Designing a minibinder against an HMA domain-containing protein

The surface covered by the binder ran from a loop and helix across to a pair of strands and the turn between them, mixing exposed hydrophobic side chains with acidic ones. It belonged to an HMA domain-containing protein from Mycoplasmatota, and the sequence used may represent a single domain. All structures and binding outcomes described here were computed, and none came from an experiment.

Target sequence: MDMEKHMSIKGITCAGCLNRIDQGLKALGVFKFDYDFVNHDALIFYDDEDTSIDEIIKTINDMGYEANSI

Starting binder, 80 residues: FLDELERALRRLADRFGPEYDLVARLFMRDIRRYAERGMSRAELKRLFREVFDKYRDEAAGEDPVFARFMSEARRVLERW

Folding the sequences together gives this model.
């Protein structure tokens, strides 16, 4: 089932950061990543058969960014 | 009216390199989202001027190229 979830992502200060997050999420099965630069939160579109919100959060945190469910 | 801004930001991203294609795309989606919420051209310019300034300042010690992109994006926005 296609899921649409918001999460907070902080610590993004480079173009490489955004590209690493985008690529890492695609590897998990996320098919769209949008980011709100005003509020520092992301809108993540994924299939819950491929990945979970907890796995996505862990992946981003493992990269060194602060991701929290909201 | 957002097509003009998008063309300008994408042109800017081309000068900075392929990593900046995603950056420009994400910013334009963000700007379009606020426009869909009813923000005027003047309000968008004010809001995203502050956003570009914030990212420029935060990146200055970490990624000077990213900071320069934000500074140039601010100029693009001001001319728009």
């Amino acid at each position: 089932m296609d899921m649409e979830k918001h999460m907070s992502i902080k610590g993004i200060t480079c173009a490489g950061c955004l590209n690493r997050i985008d690529q890492g999420l695609k590897a998990l099965g996320v098919f769209k990543f949008d980011y709100d630069f005003v509020n520092h939160d992301a809108l993540i579109f994924y299939d819950d058969e491929d990945t979970s919100i907890d796995e996505i959060i862990k992946t981003i945190n493992d990269m060194g960014y602060e991701a929290n469910s909201i | 009216f957002l097509d003009e801004l998008e063309r300008a930001l994408r042109r800017l991203a081309d000068r900075f390199g392929p990593e900046y294609d995603l950056v420009a795309r994400l910013f334009m989606r963000d700007i379009r989202r606020y426009a869909e919420r009813g923000m005027s051209r003047a309000e968008l310019k004010r809001l995203f001027r502050e956003v570009f300034d914030k990212y420029r300042d935060e990146a200055a010690g970490e990624d000077p190229v990213f900071a320069r992109f934000m500074s140039e994006a601010r100029r693009v926005l001001e001319r728009w």

Each design was made from, and compared with, the best binder so far, called the template. The starting binder was the initial template.

The first design carried Y34R, in binder helix 2, and predicted affinity was about the same. The tyrosine had hydrogen-bonded to target D36 and N39 and rested against V38. Arginine kept the V38 contact and formed a salt bridge with D36, but lost N39, while binder F48 parted from V38. Gains and losses may have balanced, and the template was kept.

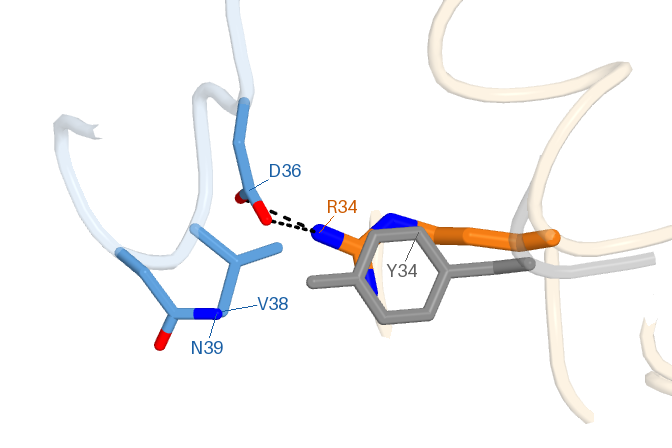
Y34R beside target D36, V38 and N39, with the old side chain gray, the new one orange and target residues blue. Each close-up shows one of several predicted models, with close polar atoms joined by dashes; the discussion ignores those that don't recur across predictions.

F66Y, in binder helix 4, left predicted affinity essentially unchanged. Either ring lay against target T13, C14 and A15, suggesting that the added hydroxyl had little to offer. The mutation was not retained.

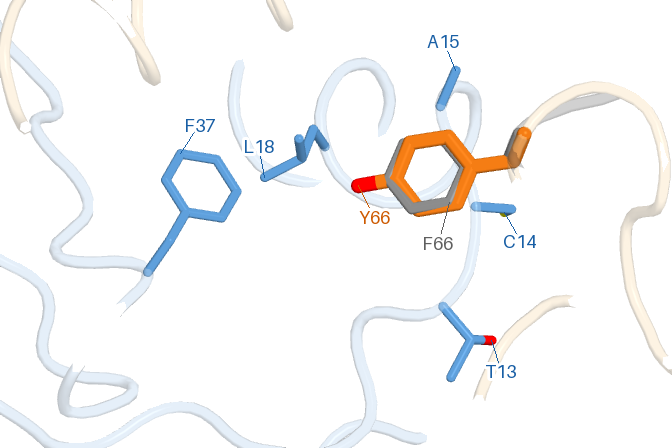
F66Y with target T13, C14 and A15.

With L26S, in helix 2, predicted affinity was lower. Leucine had reached target L18, F33, D34 and F37, whereas serine touched only F37. A small polar side chain probably left this largely hydrophobic patch poorly covered, and the template kept its leucine.

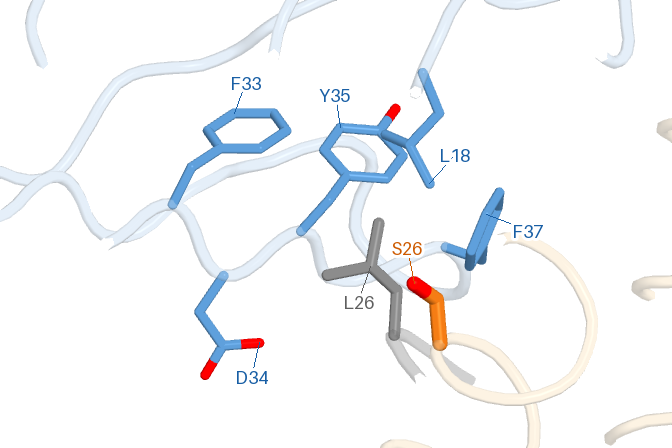
L26S facing target L18, F33, D34 and F37.

L26V+F27Y+D63E gave lower predicted affinity and was set aside. Valine retained target L18 and F37 but fell short of F33 and D34. Its neighbor Y27 still met target F37, and E63, in a binder loop, still met C14. Reduced reach at position 26 was a plausible cause, although the mutations were not separated.

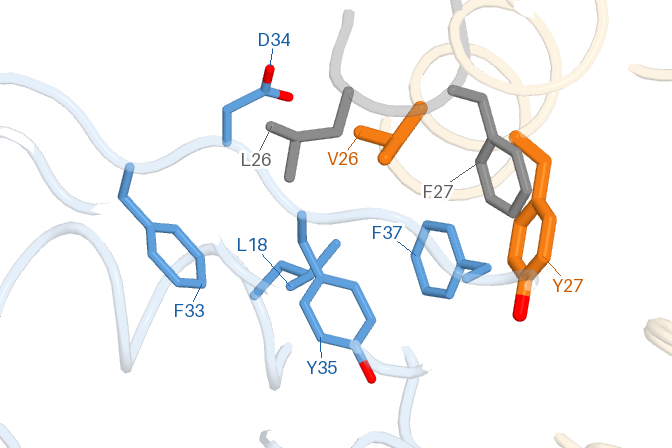
L26V and F27Y with target L18, F33, D34 and F37.

Y55W, in binder helix 3, raised predicted affinity. Tyrosine had lain against target F37 and H40, with a hydrogen bond to the histidine. Tryptophan still touched both, extended to I12 and Y35, and hydrogen-bonded to the F37 backbone instead. The larger ring appeared to fill this site more fully while still supplying a donor. This design became the template.

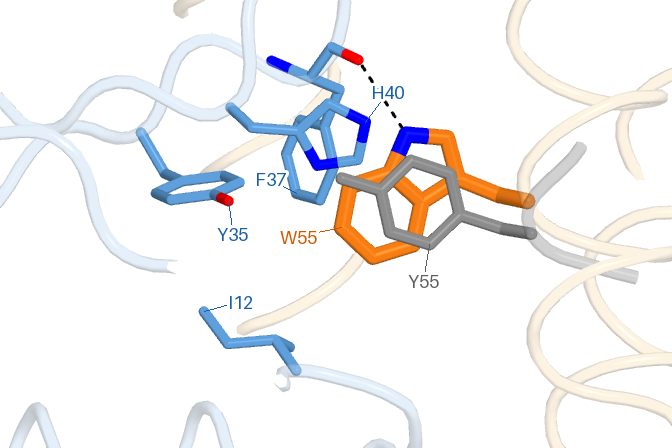
Y55W among target I12, Y35, F37 and H40.

For D30N, in helix 2, predicted affinity stayed about level. Aspartate had sat near the like charge of target D36. Asparagine removed that pairing, kept the hydrogen bond to the F37 backbone and added one to the Y35 backbone. Binder R33, however, exchanged its own bond to Y35 for a salt bridge with D36, so the rearrangement may have yielded little overall. The template did not change.

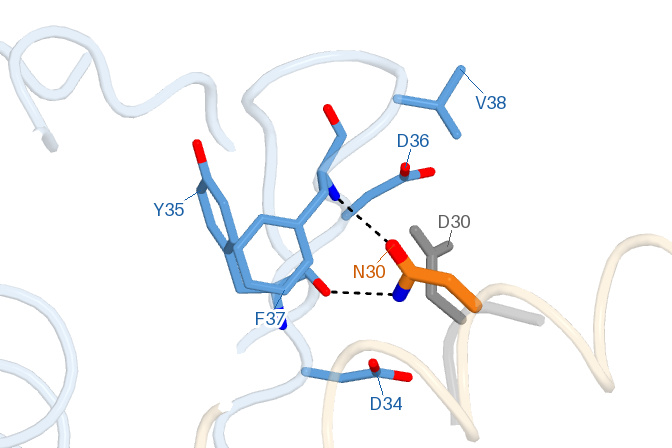
D30N beside target Y35, D36 and F37.

L22I, also in helix 2, lowered predicted affinity and was discarded. Isoleucine stayed against target N19 and D22 but lost the leucine's contact with L18. The hydrogen bond from binder E19 to target N19 and the salt bridge from binder R33 to target D34 also disappeared. Since the two side chains are isomers, shape was the likely explanation.

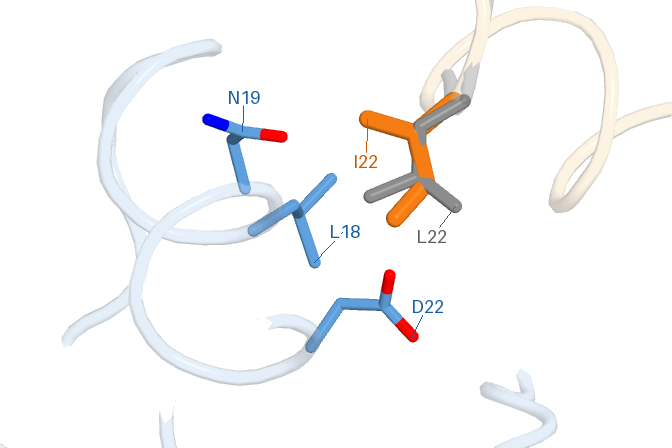
L22I against target L18, N19 and D22.

When Y20I+L26I+R33K was introduced into helix 2, predicted affinity was far lower. I20 touched target A15 as tyrosine had, but I26 gave up L18 and F33, keeping only F37. K33 paired with target D36 in place of the arginine's links to D34 and the Y35 backbone. Binder L22 also lost target L18 and D22. Poorer packing and lost polar contacts could both have contributed, and none of the mutations was kept.

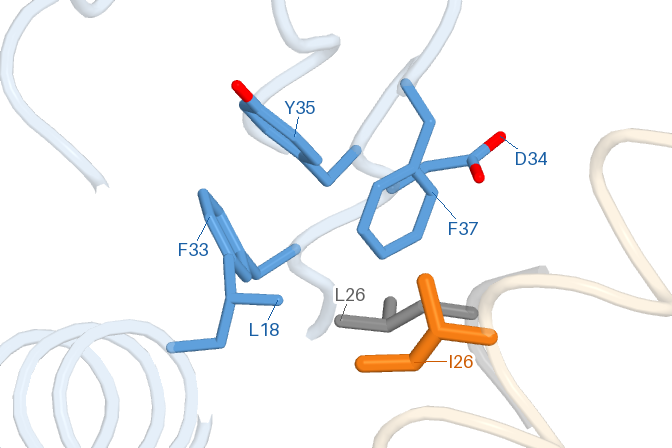
L26I with target L18, F33 and F37.

The combination D30N+Y34R+E58L had higher predicted affinity. N30 again bonded to the backbone of target Y35 and F37, and R34 replaced the tyrosine's hydrogen bonds with a salt bridge to D36. In helix 3, L58 settled against target T13, which glutamate had only grazed. Elsewhere, binder L26 shifted from target L18 and F33 toward D34 and Y35, and binder R33 gained a salt bridge with D36.

D30N alone had made little difference, as had Y34R on the starting binder, and E58L was never tried alone. The gain could therefore have come from the leucine, from better charge matching around target D36, or from both. All three mutations entered the template.

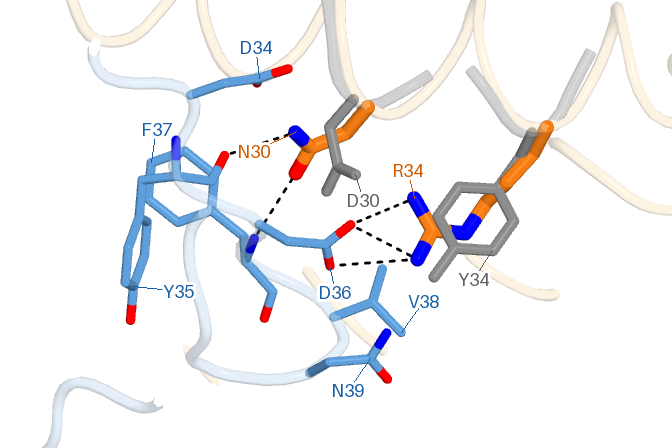
D30N and Y34R around target Y35, D36, F37 and V38.

R29D+F48I+F66A, spread over helices 2, 3 and 4, made predicted affinity much lower. Alanine lost the ring's hold on target T13, C14 and A15, and I48 no longer reached V38. Position 29 exchanged one like-charge neighbor, target K32, for another, D34. Binder W55 also lost its Y35 contact and its bond to the F37 backbone. The missing aromatic packing probably mattered, but no single mutation could be blamed. The template stood.

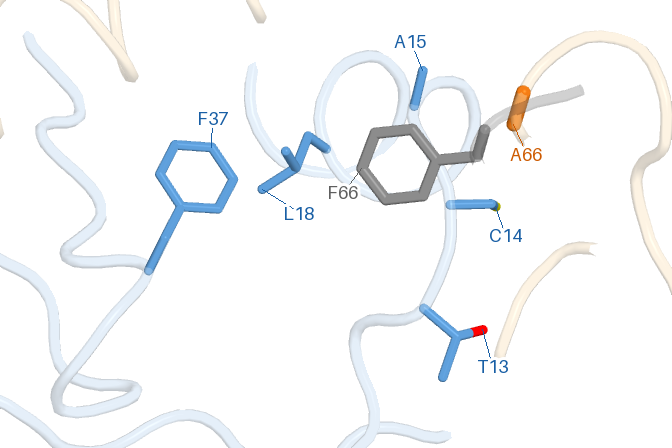
F66A opposite target T13, C14 and A15.

With E19D+F27Y+W55R, predicted affinity fell below that of the template, which was retained. Arginine touched target F37 and bonded to the I12 backbone, but lacked the tryptophan's packing against I12, Y35 and H40. In helix 2, D19 traded a backbone hydrogen bond with target N19 for contact with A15, while Y27 stayed on F37. Loss of the broad ring was a likely contributor, though it was not isolated here.

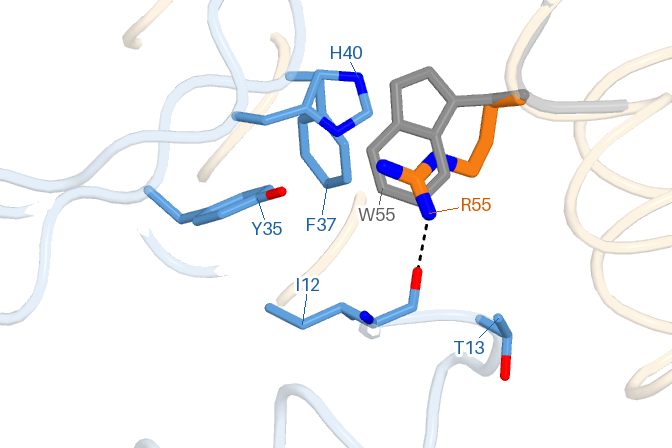
W55R with target I12, Y35, F37 and H40.

N30V resulted in lower predicted affinity and was dropped. Valine still rested on target D36, but its side chain could not make the asparagine's hydrogen bonds to the Y35 and F37 backbone. Binder V51 also lost contact with target F37 and V38. This stretch of target backbone seemed to need a polar partner.

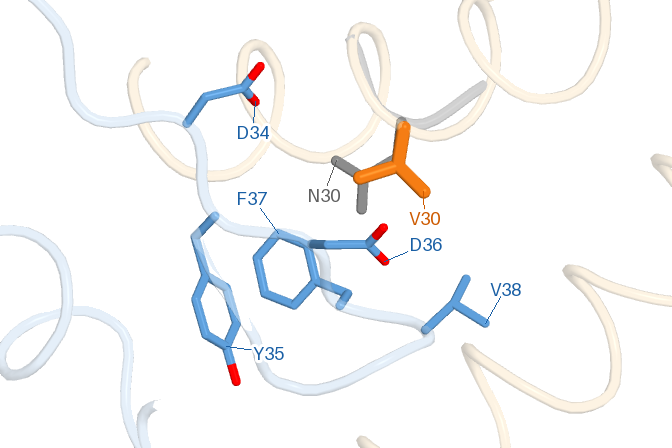
N30V next to target Y35, D36 and F37.

The design carrying E19G+L22E+R29E, all in helix 2, had far lower predicted affinity. Glycine merely brushed target N19, and the backbone hydrogen bond there was gone. E22 gave up the leucine's packing on target L18, N19 and D22 and put a negative charge beside D22, while E29 put another near D34. Repulsion plausibly compounded the lost packing, and the design was rejected.

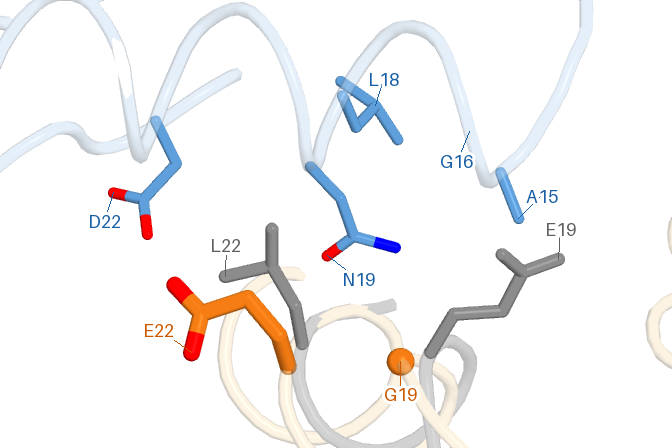
L22E and E19G along target L18, N19 and D22.

W55D lowered predicted affinity. Aspartate scarcely reached target F37 and H40 and made no contact with I12 or Y35, while binder L58 came away from target T13. A short, charged side chain presumably left the tryptophan's site underfilled, so W55 remained in the template.

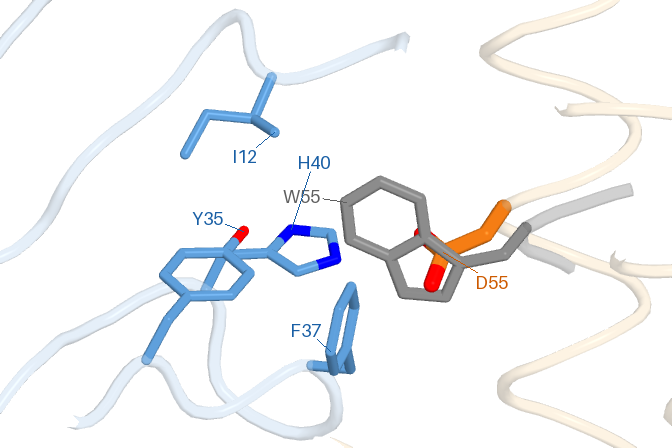
W55D with target I12, Y35, F37 and H40.

For W55Q, predicted affinity was also lower, and the template was unchanged. Like arginine, glutamine bonded to the target I12 backbone and touched F37, without reproducing the wider packing of tryptophan. Because glutamine is neutral, the losses at this position were better explained by the missing ring than by charge alone.

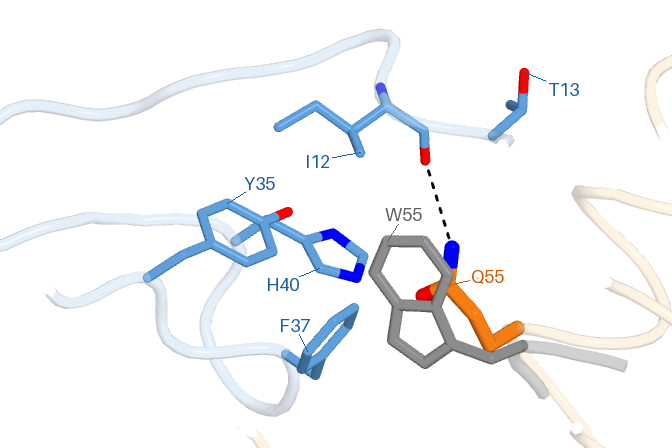
W55Q near target I12, Y35, F37 and H40.

F1M, at the binder's N terminus, gave higher predicted affinity and was adopted. Neither phenylalanine nor methionine made lasting contact with the target, so the contacts did not explain the result.

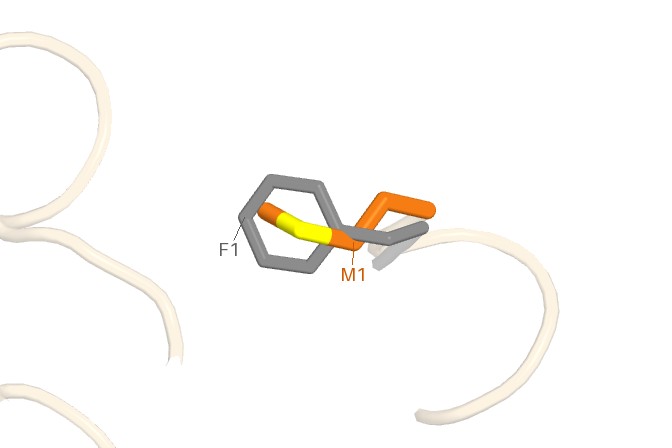
F1M, with no target residue near enough to be drawn.

The best design overall was thus F1M+D30N+Y34R+Y55W+E58L. Its predicted affinity was far higher than that of the starting binder, and its interface was modelled with confidence.

Final binder: MLDELERALRRLADRFGPEYDLVARLFMRNIRRRAERGMSRAELKRLFREVFDKWRDLAAGEDPVFARFMSEARRVLERW

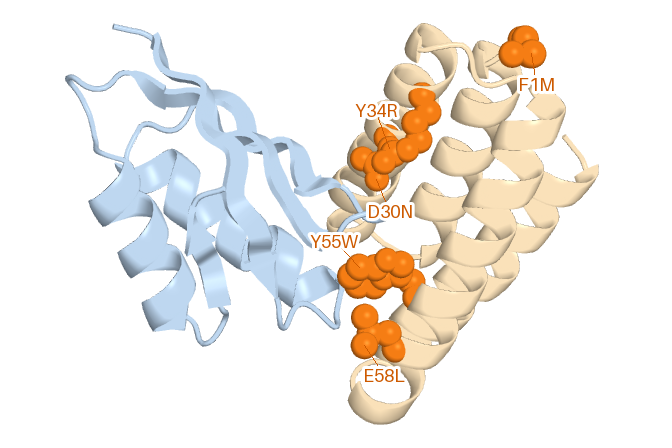
The final complex, with the target pale blue, the binder pale orange and side chains that differ from the start shown as orange spheres.

Against this target, the predictions favored closely fitted hydrophobic side chains. These were tryptophan at binder position 55, spanning target I12, Y35, F37 and H40, and leucines at 22 and 26, covering the surface from L18 to F37. An aromatic ring at 66 suited target T13 to A15, with phenylalanine and tyrosine about equal. The need for that ring, like the value of binder F48 and L58, was inferred only from combined mutations.

Along the target's acidic strand, the predictions favored a hydrogen-bonding side chain at binder position 30, and the best design paired asparagine there with arginines at 33 and 34 facing target D34 and D36. They argued against small or beta-branched replacements for the leucines, nonaromatic polar residues at 55 and valine at 30, and, less certainly, against new acidic side chains beside target D22 and D34.